# Mutating a helical minibinder against RsmD

The starting design was a 65-residue minibinder that laid its first helix across strands, loops and a short stretch of helix on RsmD, a 16S rRNA guanine methyltransferase from Actinomycetota.

Target sequence: MRVVAGELRGRKIEAPEGKTTRPTTDKAREATFNALGSLGVVVDAHVVDAFAGSGALGIEALSRGAAHCTFIERNREALVVLQRNIDTLGLKDRATVVRGDALSQLVSVRKADIVLADPPYEFAQWDELLASTTADFVVAESDRDMTEELAGDGAAQKPAITGWEVTRVKRYGRAYVSFLQRLA

Starting binder: DEEERPRRRRRRRFLWMLFLYRHALAEGASEERIEQIRRRLEEMIRNEADPELRREMIELLERVQ

Structure prediction before any mutation:
């Protein structure tokens, strides 16, 4: 995998062993950052890569001008690869690596501007994630349209998620990238 | 800089709405949806008290249209 654009364009990002990105996932990441980067949305932002893995999302944000990225990852093998990528790319001064569960650690990241969330397939606690951050913007990759997630199902145990709106959704094969904004 | 942080936050919210506007135009969204987004952008400009930021917002919106 390579950094798509910005000051680190073309630099290699190492992935944890056994993790292979699908072509549609690569397209989603490229399209997301091309869209965000064209207007400078990430410039000078504190970005959180909440399910960091190799750090590809957060590293791309830093390459495109984010001031700082907090990378949250719970898996020890992934953390080794993530730290190596940060070190190799010279990003230590603009990166904080946090070992832990995203929901637990997001509450501690004060002044976050943008959360990038590409969680494992089984993750379903979007209400908790959105409640845990101070950020105004979330970019969520999921196997479903986050509009449906915010709407809930009318039951008390899955109520609508309020305080947020989905401003854009793009589908890439089975993946959805949803752009969420906190209501003013 | 703490004095600059609220200004950067307002600017980022405007850029995010501008991003939505540009994509709605490019993707051929309904005239109702495009007008709804334009009204929100214009409201943000009208409510912006910092004259330098307000001028920048106006220029950015003009370049997208």
């Amino acid at each position: 995998m390579r950094v798509v654009a910005g000051e680190l364009r073309g630099r290699k990002i190492e992935a944890p062993e056994g993790k292979t990105t699908r072509p549609t996932t690569d397209k989603a990441r490229e399209a997301t950052f091309n869209a965000l980067g064209s207007l400078g949305v990430v410039v000078d932002a504190h970005v959180v890569d909440a399910f960091a893995g190799s750090g590809a999302l957060g590293i791309e944000a830093l390459s495109r001008g984010a001031a700082h990225c907090t990378f949250i990852e719970r898996n020890r093998e992934a953390l080794v690869v993530l730290q190596r990528n940060i070190d190799t790319l010279g990003l230590k001064d603009r990166a904080t690596v946090v070992r832990g569960d995203a929901l637990s650690q997001l509450v501690s990241v004060r002044k976050a501007d943008i959360v990038l969330a590409d969680p494992p397939y089984e993750f379903a606690q979007w209400d908790e994630l959105l409640a845990s951050t101070t950020a105004d913007f979330v970019v969520a990759e999921s196997d479903r349209d986050m509009t449906e997630e915010l709407a809930g199902d009318g039951a008390a145990q899955k109520p609508a998620i309020t305080g947020w709106e989905v401003t854009r959704v793009k589908r890439y094969g089975r993946a959805y990238v949803s752009f969420l904004q906190r209501l003013a | 800089d703490e004095e600059e942080r609220p200004r950067r936050r307002r600017r980022r919210r405007f850029l995010w709405m501008l991003f939505l506007y540009r994509h709605a135009l490019a993707e051929g969204a309904s005239e109702e949806r495009i007008e709804q987004i334009r009204r929100r952008l214009e409201e943000m400009i009208r409510n912006e008290a910092d004259p330098e930021l307000r001028r920048e917002m106006i220029e950015l919106l003009e370049r997208v249209q």

All structures were computed, and each mutation's effect was inferred from those predictions rather than measured.

At the centre, binder W16 lay against target L36, V41, F137, F179 and Q181, with binder L18, F19 and L20 extending the nonpolar contact. On one side, binder R9, R12 and R13 paired with target aspartates D113 and D136. On the other, binder E27 met target R168 and K170, while binder R40 reached from the second helix to target E165. Each round began from the best design so far, the parent.

## Round 1: L18->K

L18->K probably left the binder holding the target less tightly, by prediction, and was dropped. The leucine had rested against target L39, whereas lysine found no steady partner, and binder R22 lost its hydrogen bond to target S38. A charged side chain seemed a poor cover for this nonpolar loop residue.

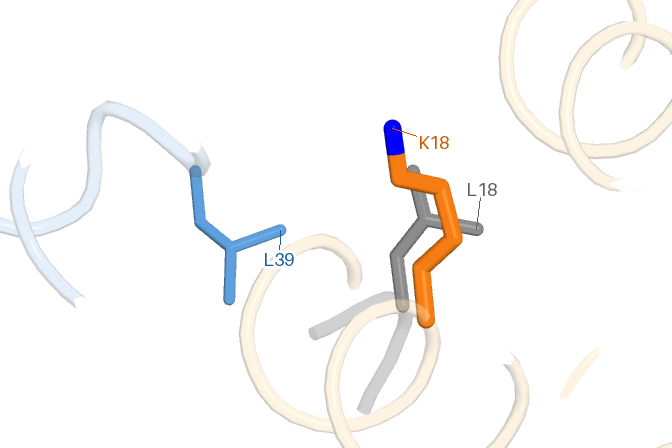
L18->K beside target L39, with the old side chain gray, the new one orange and target residues blue. Here and below, any dashes link polar atoms that lie close in one sampled model; the text goes by what most predictions agree on, which may be fewer bonds.

## Round 2: R5->Y and F19->L

Introduced into the parent, R5->Y and F19->L produced a predicted gain in binding, and both were kept. Tyrosine lay against target K111 as arginine had, perhaps easing repulsion between like charges. Leucine kept target A35 but exchanged target R168 and F179 for L36, L39 and V41. Either mutation could have supplied the gain.

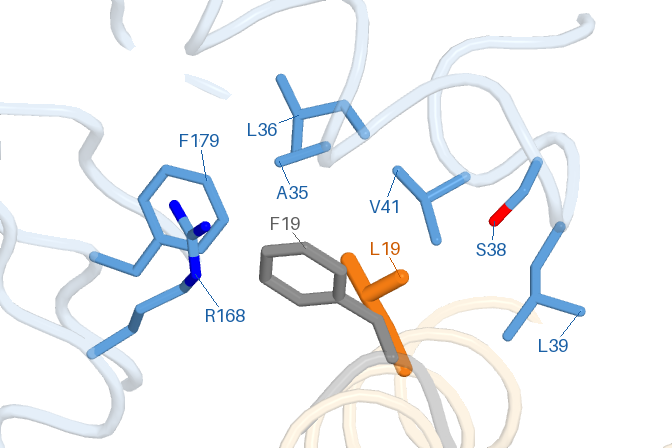
F19->L among target A35, L36, L39, V41, R168 and F179.

## Round 3: R12->H and L19->I

With R12->H and L19->I in place, the modelled binder appeared to underperform the parent, which was retained. Histidine kept a hydrogen bond to the backbone of target V41 but lost the one to V43 and the salt bridge to D113. Isoleucine let go of target A35 and L36, so both positions gave something up.

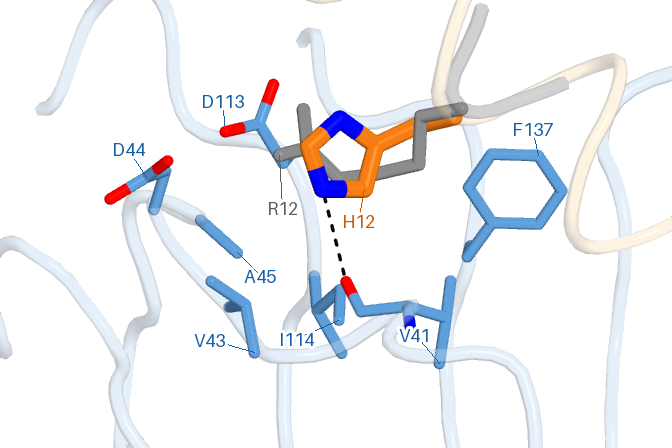
R12->H near target V41, V43, D113 and F137.

## Round 4: M17->N

Once M17->N was in the sequence, predicted affinity was higher, and this became the parent. Methionine had only grazed target Q181. Asparagine hydrogen-bonded to it, and binder R13 now did too. A small amide apparently suited the glutamine better than a long nonpolar chain.

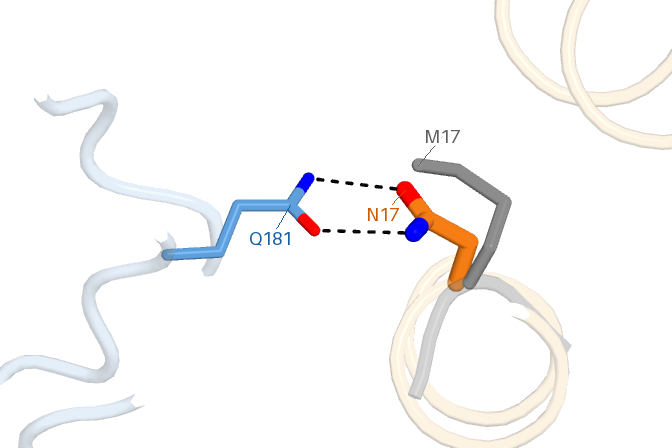
M17->N beside target Q181.

## Round 5: L19->F and L20->V

L19->F and L20->V probably tightened binding, according to the prediction, and both were carried forward. The restored phenylalanine touched target A35 and L36 and reached F179 in place of L39. Valine kept leucine's contact with target T167, whose backbone gained a hydrogen bond from binder R33. The smaller neighbour may have let the ring settle differently, though neither mutation was tested alone.

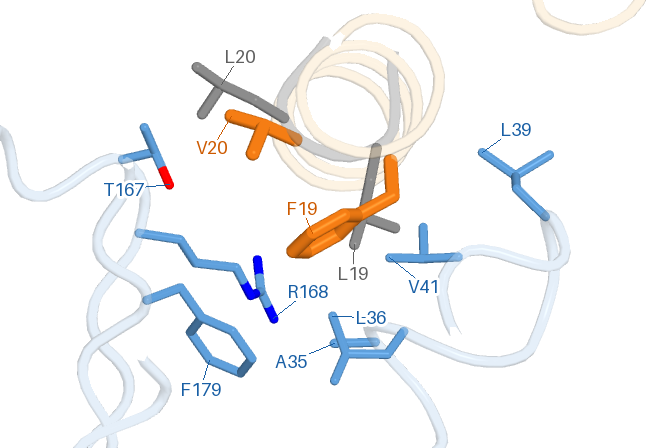
L19->F and L20->V near target A35, L36, T167 and F179.

## Round 6: R9->M and F19->Y

Introduced together, R9->M and F19->Y produced a large loss in predicted binding and were discarded. Methionine could not replace the salt bridge to target D136. Tyrosine hydrogen-bonded to target R168 but left L36 and F179, as though its hydroxyl had drawn the ring off the nonpolar patch.

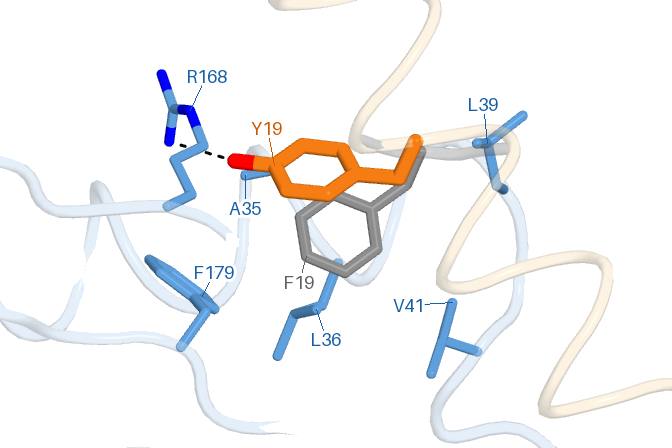
F19->Y among target A35, L36, R168 and F179.

## Round 7: Y5->F and L18->P

With Y5->F and L18->P in place, the binder appeared to fall far below the parent in predicted binding, and neither was kept. The old residues had touched target K111 and L39, respectively, but the variant could not be placed reliably, so its contacts explained nothing. Proline was the likelier cause, since it interrupts a helix's backbone hydrogen bonds.

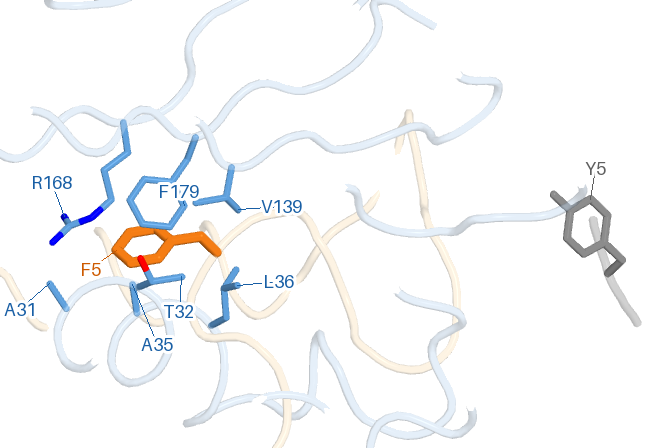
Y5->F, with the variant laid onto the parent's pose and target A31, T32, A35, L36, V139, R168 and F179 drawn.

## Round 8: R8->H and R12->V

Once R8->H and R12->V were in, computed affinity was lower, and the parent stood. Both arginines had formed salt bridges with target D113. Histidine merely brushed target D44, while valine touched target A45, D113 and I114 but could not hydrogen-bond to the loop backbone. New hydrogen bonds from binder Y5 to target A112 and D113 evidently did not compensate.

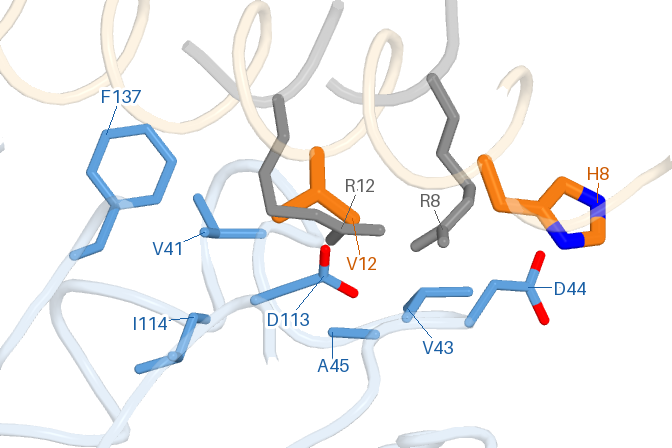
R8->H and R12->V near target V41, V43, D44, A45 and D113.

## Round 9: R22->M and A26->K

R22->M and A26->K probably left predicted binding about as tight as before, and the parent was unchanged. Methionine stayed against target L39 without arginine's hydrogen bond to target S38, suggesting that this bond was dispensable. Neither alanine nor lysine at binder position 26 engaged the target consistently.

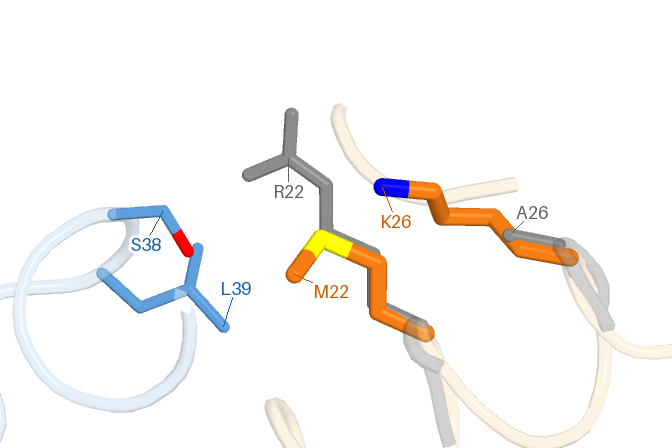
R22->M and A26->K with target S38 and L39.

## Round 10: R13->N and N17->H

Introduced into the parent, R13->N and N17->H caused a steep predicted loss and were set aside. Histidine still hydrogen-bonded to target Q181. The shortened residue 13, however, kept only target F137, giving up the salt bridge to D136 and hydrogen bonds to Q181 and the R182 backbone. Losing arginine's reach and charge plausibly did most of the damage.

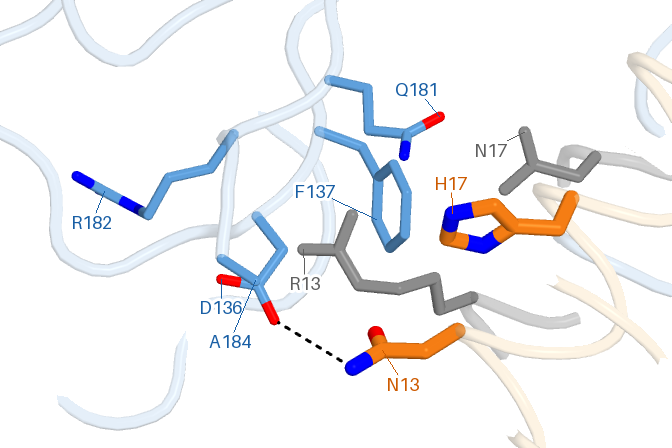
R13->N and N17->H near target D136, F137, Q181 and R182.

## Round 11: R8->F and L18->F

With R8->F and L18->F in place, the modelled binder appeared much weaker than the parent and went no further. Binder F8 lost the salt bridge to target D113. Binder F18 still touched target L39, but neighbouring F19 came away from target L36 and F179, perhaps because the added bulk shifted the helix.

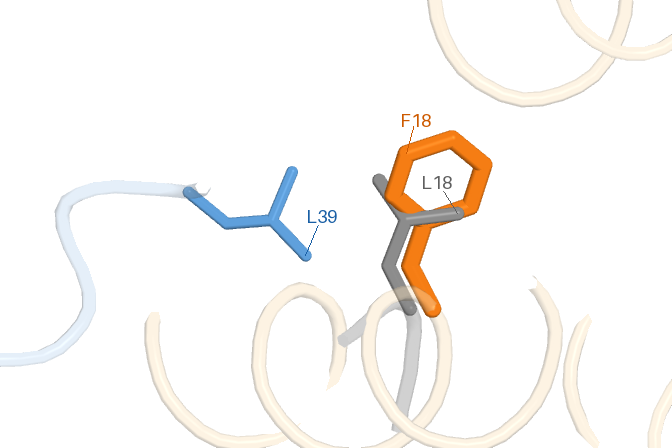
L18->F beside target L39.

## Round 12: N17->M and F19->M

Once N17->M and F19->M were in the sequence, expected affinity was lower, so both were dropped. Target Q181 lost its hydrogen bonds from binder positions 17 and 13, undoing the gain in contacts from round 4. Binder M19 reached the same target residues as phenylalanine, although a flexible chain may have fitted them less snugly.

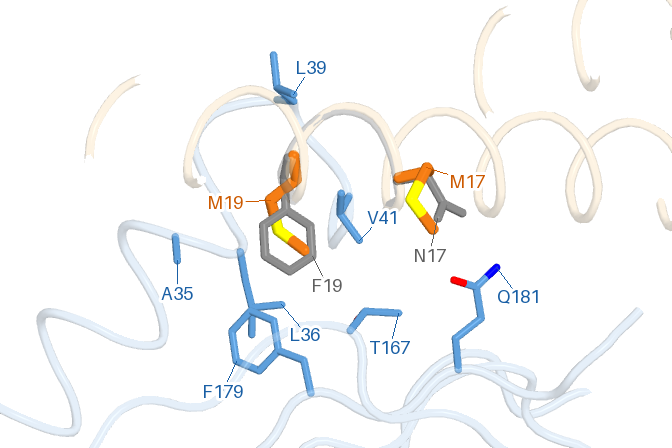
N17->M and F19->M near target A35, L36, F179 and Q181.

## Round 13: L18->Q

L18->Q probably left the binder far less tightly bound, as modelled, and was rejected. Glutamine scarcely reached target L39, and binder R22 again lost target S38. Since a neutral polar residue also hurt, the trouble with lysine had likely been the loss of leucine's nonpolar contact more than the added charge.

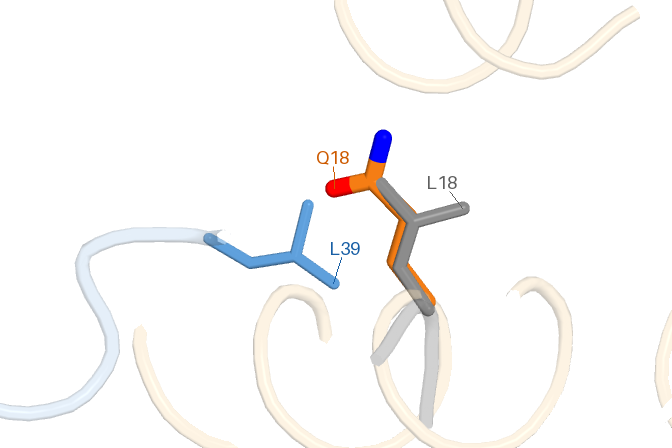
L18->Q beside target L39.

## Round 14: L18->I and R22->K

Introduced into the parent, L18->I and R22->K produced a large drop in computed binding and were not kept. Both were chemically conservative, yet neither new side chain held the target, so their contacts with target L39 and the bond to S38 disappeared. Shape and reach seemed to matter here as well as chemical class.

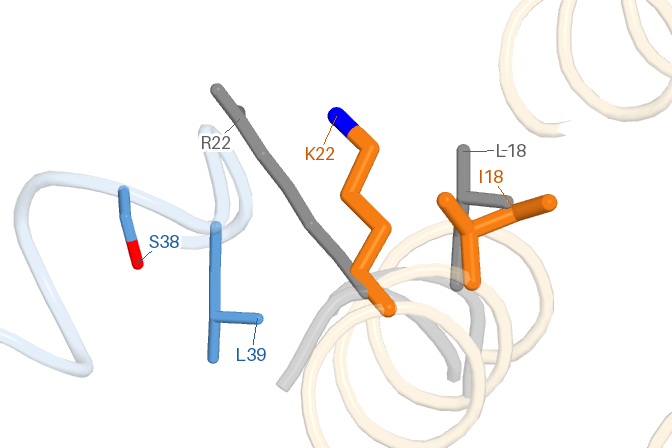
L18->I and R22->K with target S38 and L39.

## Round 15: R13->Q and R22->E

With R13->Q and R22->E in place, the binder was predicted to trail far behind the parent, which stayed. Glutamine replaced the salt bridge to target D136 with a hydrogen bond and lost target Q181 and R182. Glutamate hardly met target S38 or L39. Two long cationic side chains had gone at once, so their shares of the loss were unclear.

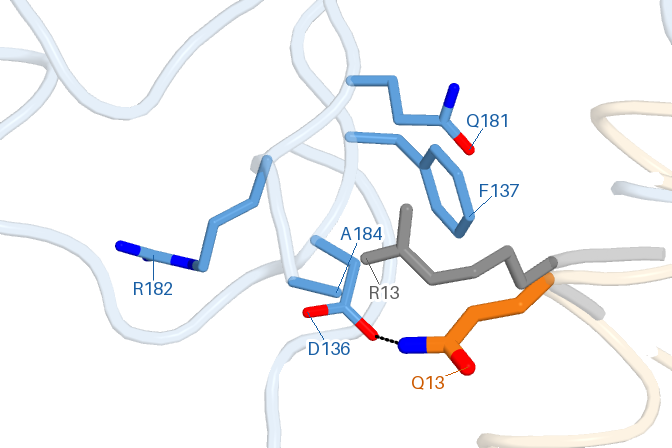
R13->Q near target D136, F137, Q181 and R182.

## Round 16: Y5->F and R12->E

Once Y5->F and R12->E were in, predicted affinity was much lower, and the pair was discarded. Phenylalanine preserved the contact with target K111. Glutamate lost the bonds to the target V41 and V43 backbone and the salt bridge to D113, which it would be expected to repel, making it the stronger suspect.

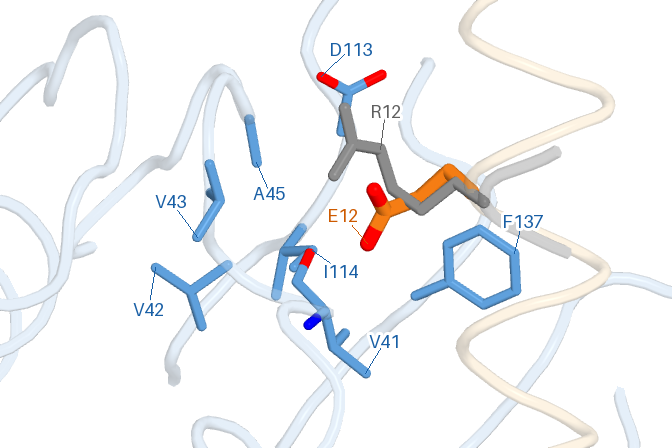
R12->E near target V41, V43, D113 and F137.

## Round 17: R8->K and F19->S

R8->K and F19->S probably loosened binding, by prediction, and the parent was retained. Lysine kept the charge but not the salt bridge to target D113. Serine touched only target L39, seemingly too small and polar to cover A35, L36 and F179. Farther along the helix, binder E27 lost its salt bridge to target R168.

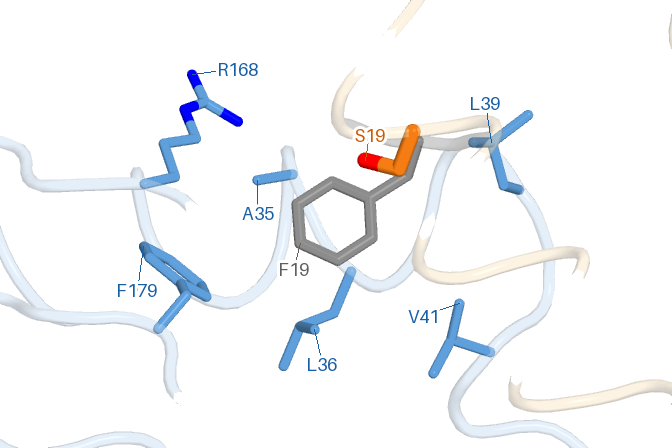
F19->S among target A35, L36, L39 and F179.

## The resulting design

The best design came from round 5. It carried R5->Y, M17->N and L20->V, had a confidently modelled interface, and was predicted to bind far better than the start.

Final binder: DEEEYPRRRRRRRFLWNLFVYRHALAEGASEERIEQIRRRLEEMIRNEADPELRREMIELLERVQ

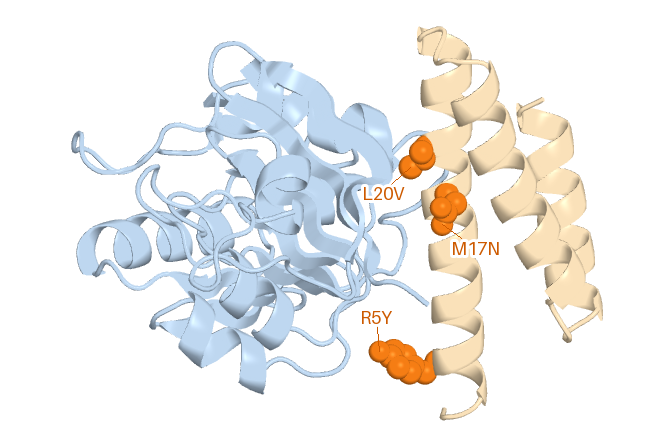
The whole final complex, with the target pale blue, the binder pale orange and side chains that differ from the start as orange spheres.

## What this target wants

The predictions favored an unbroken helix with a nonpolar centre and polar flanks. Binder W16, never varied, sat in the middle, with leucine at 18 against target L39 and phenylalanine at 19 over target A35, L36 and F179. Leucine also served at 19, but the best design paired phenylalanine with valine at 20. At binder position 22, a chain able to lie along target L39, arginine or methionine, seemed sufficient.

Beside that centre, they favored arginines at binder positions 8 and 12 for target D113 and at 9 and 13 for target D136, with R12 and R13 also bonding to the target backbone. Binder N17, facing target Q181, was the only gain isolated by a single mutation, while tyrosine at 5 arrived with a partner.

The clearest thing to avoid was a polar replacement for binder L18. Paired mutations also argued, less directly, against proline or differently shaped side chains at 18, hydroxyl-bearing residues at 19, and shortening, neutralising or reversing the charge of the arginines that faced the target's aspartates.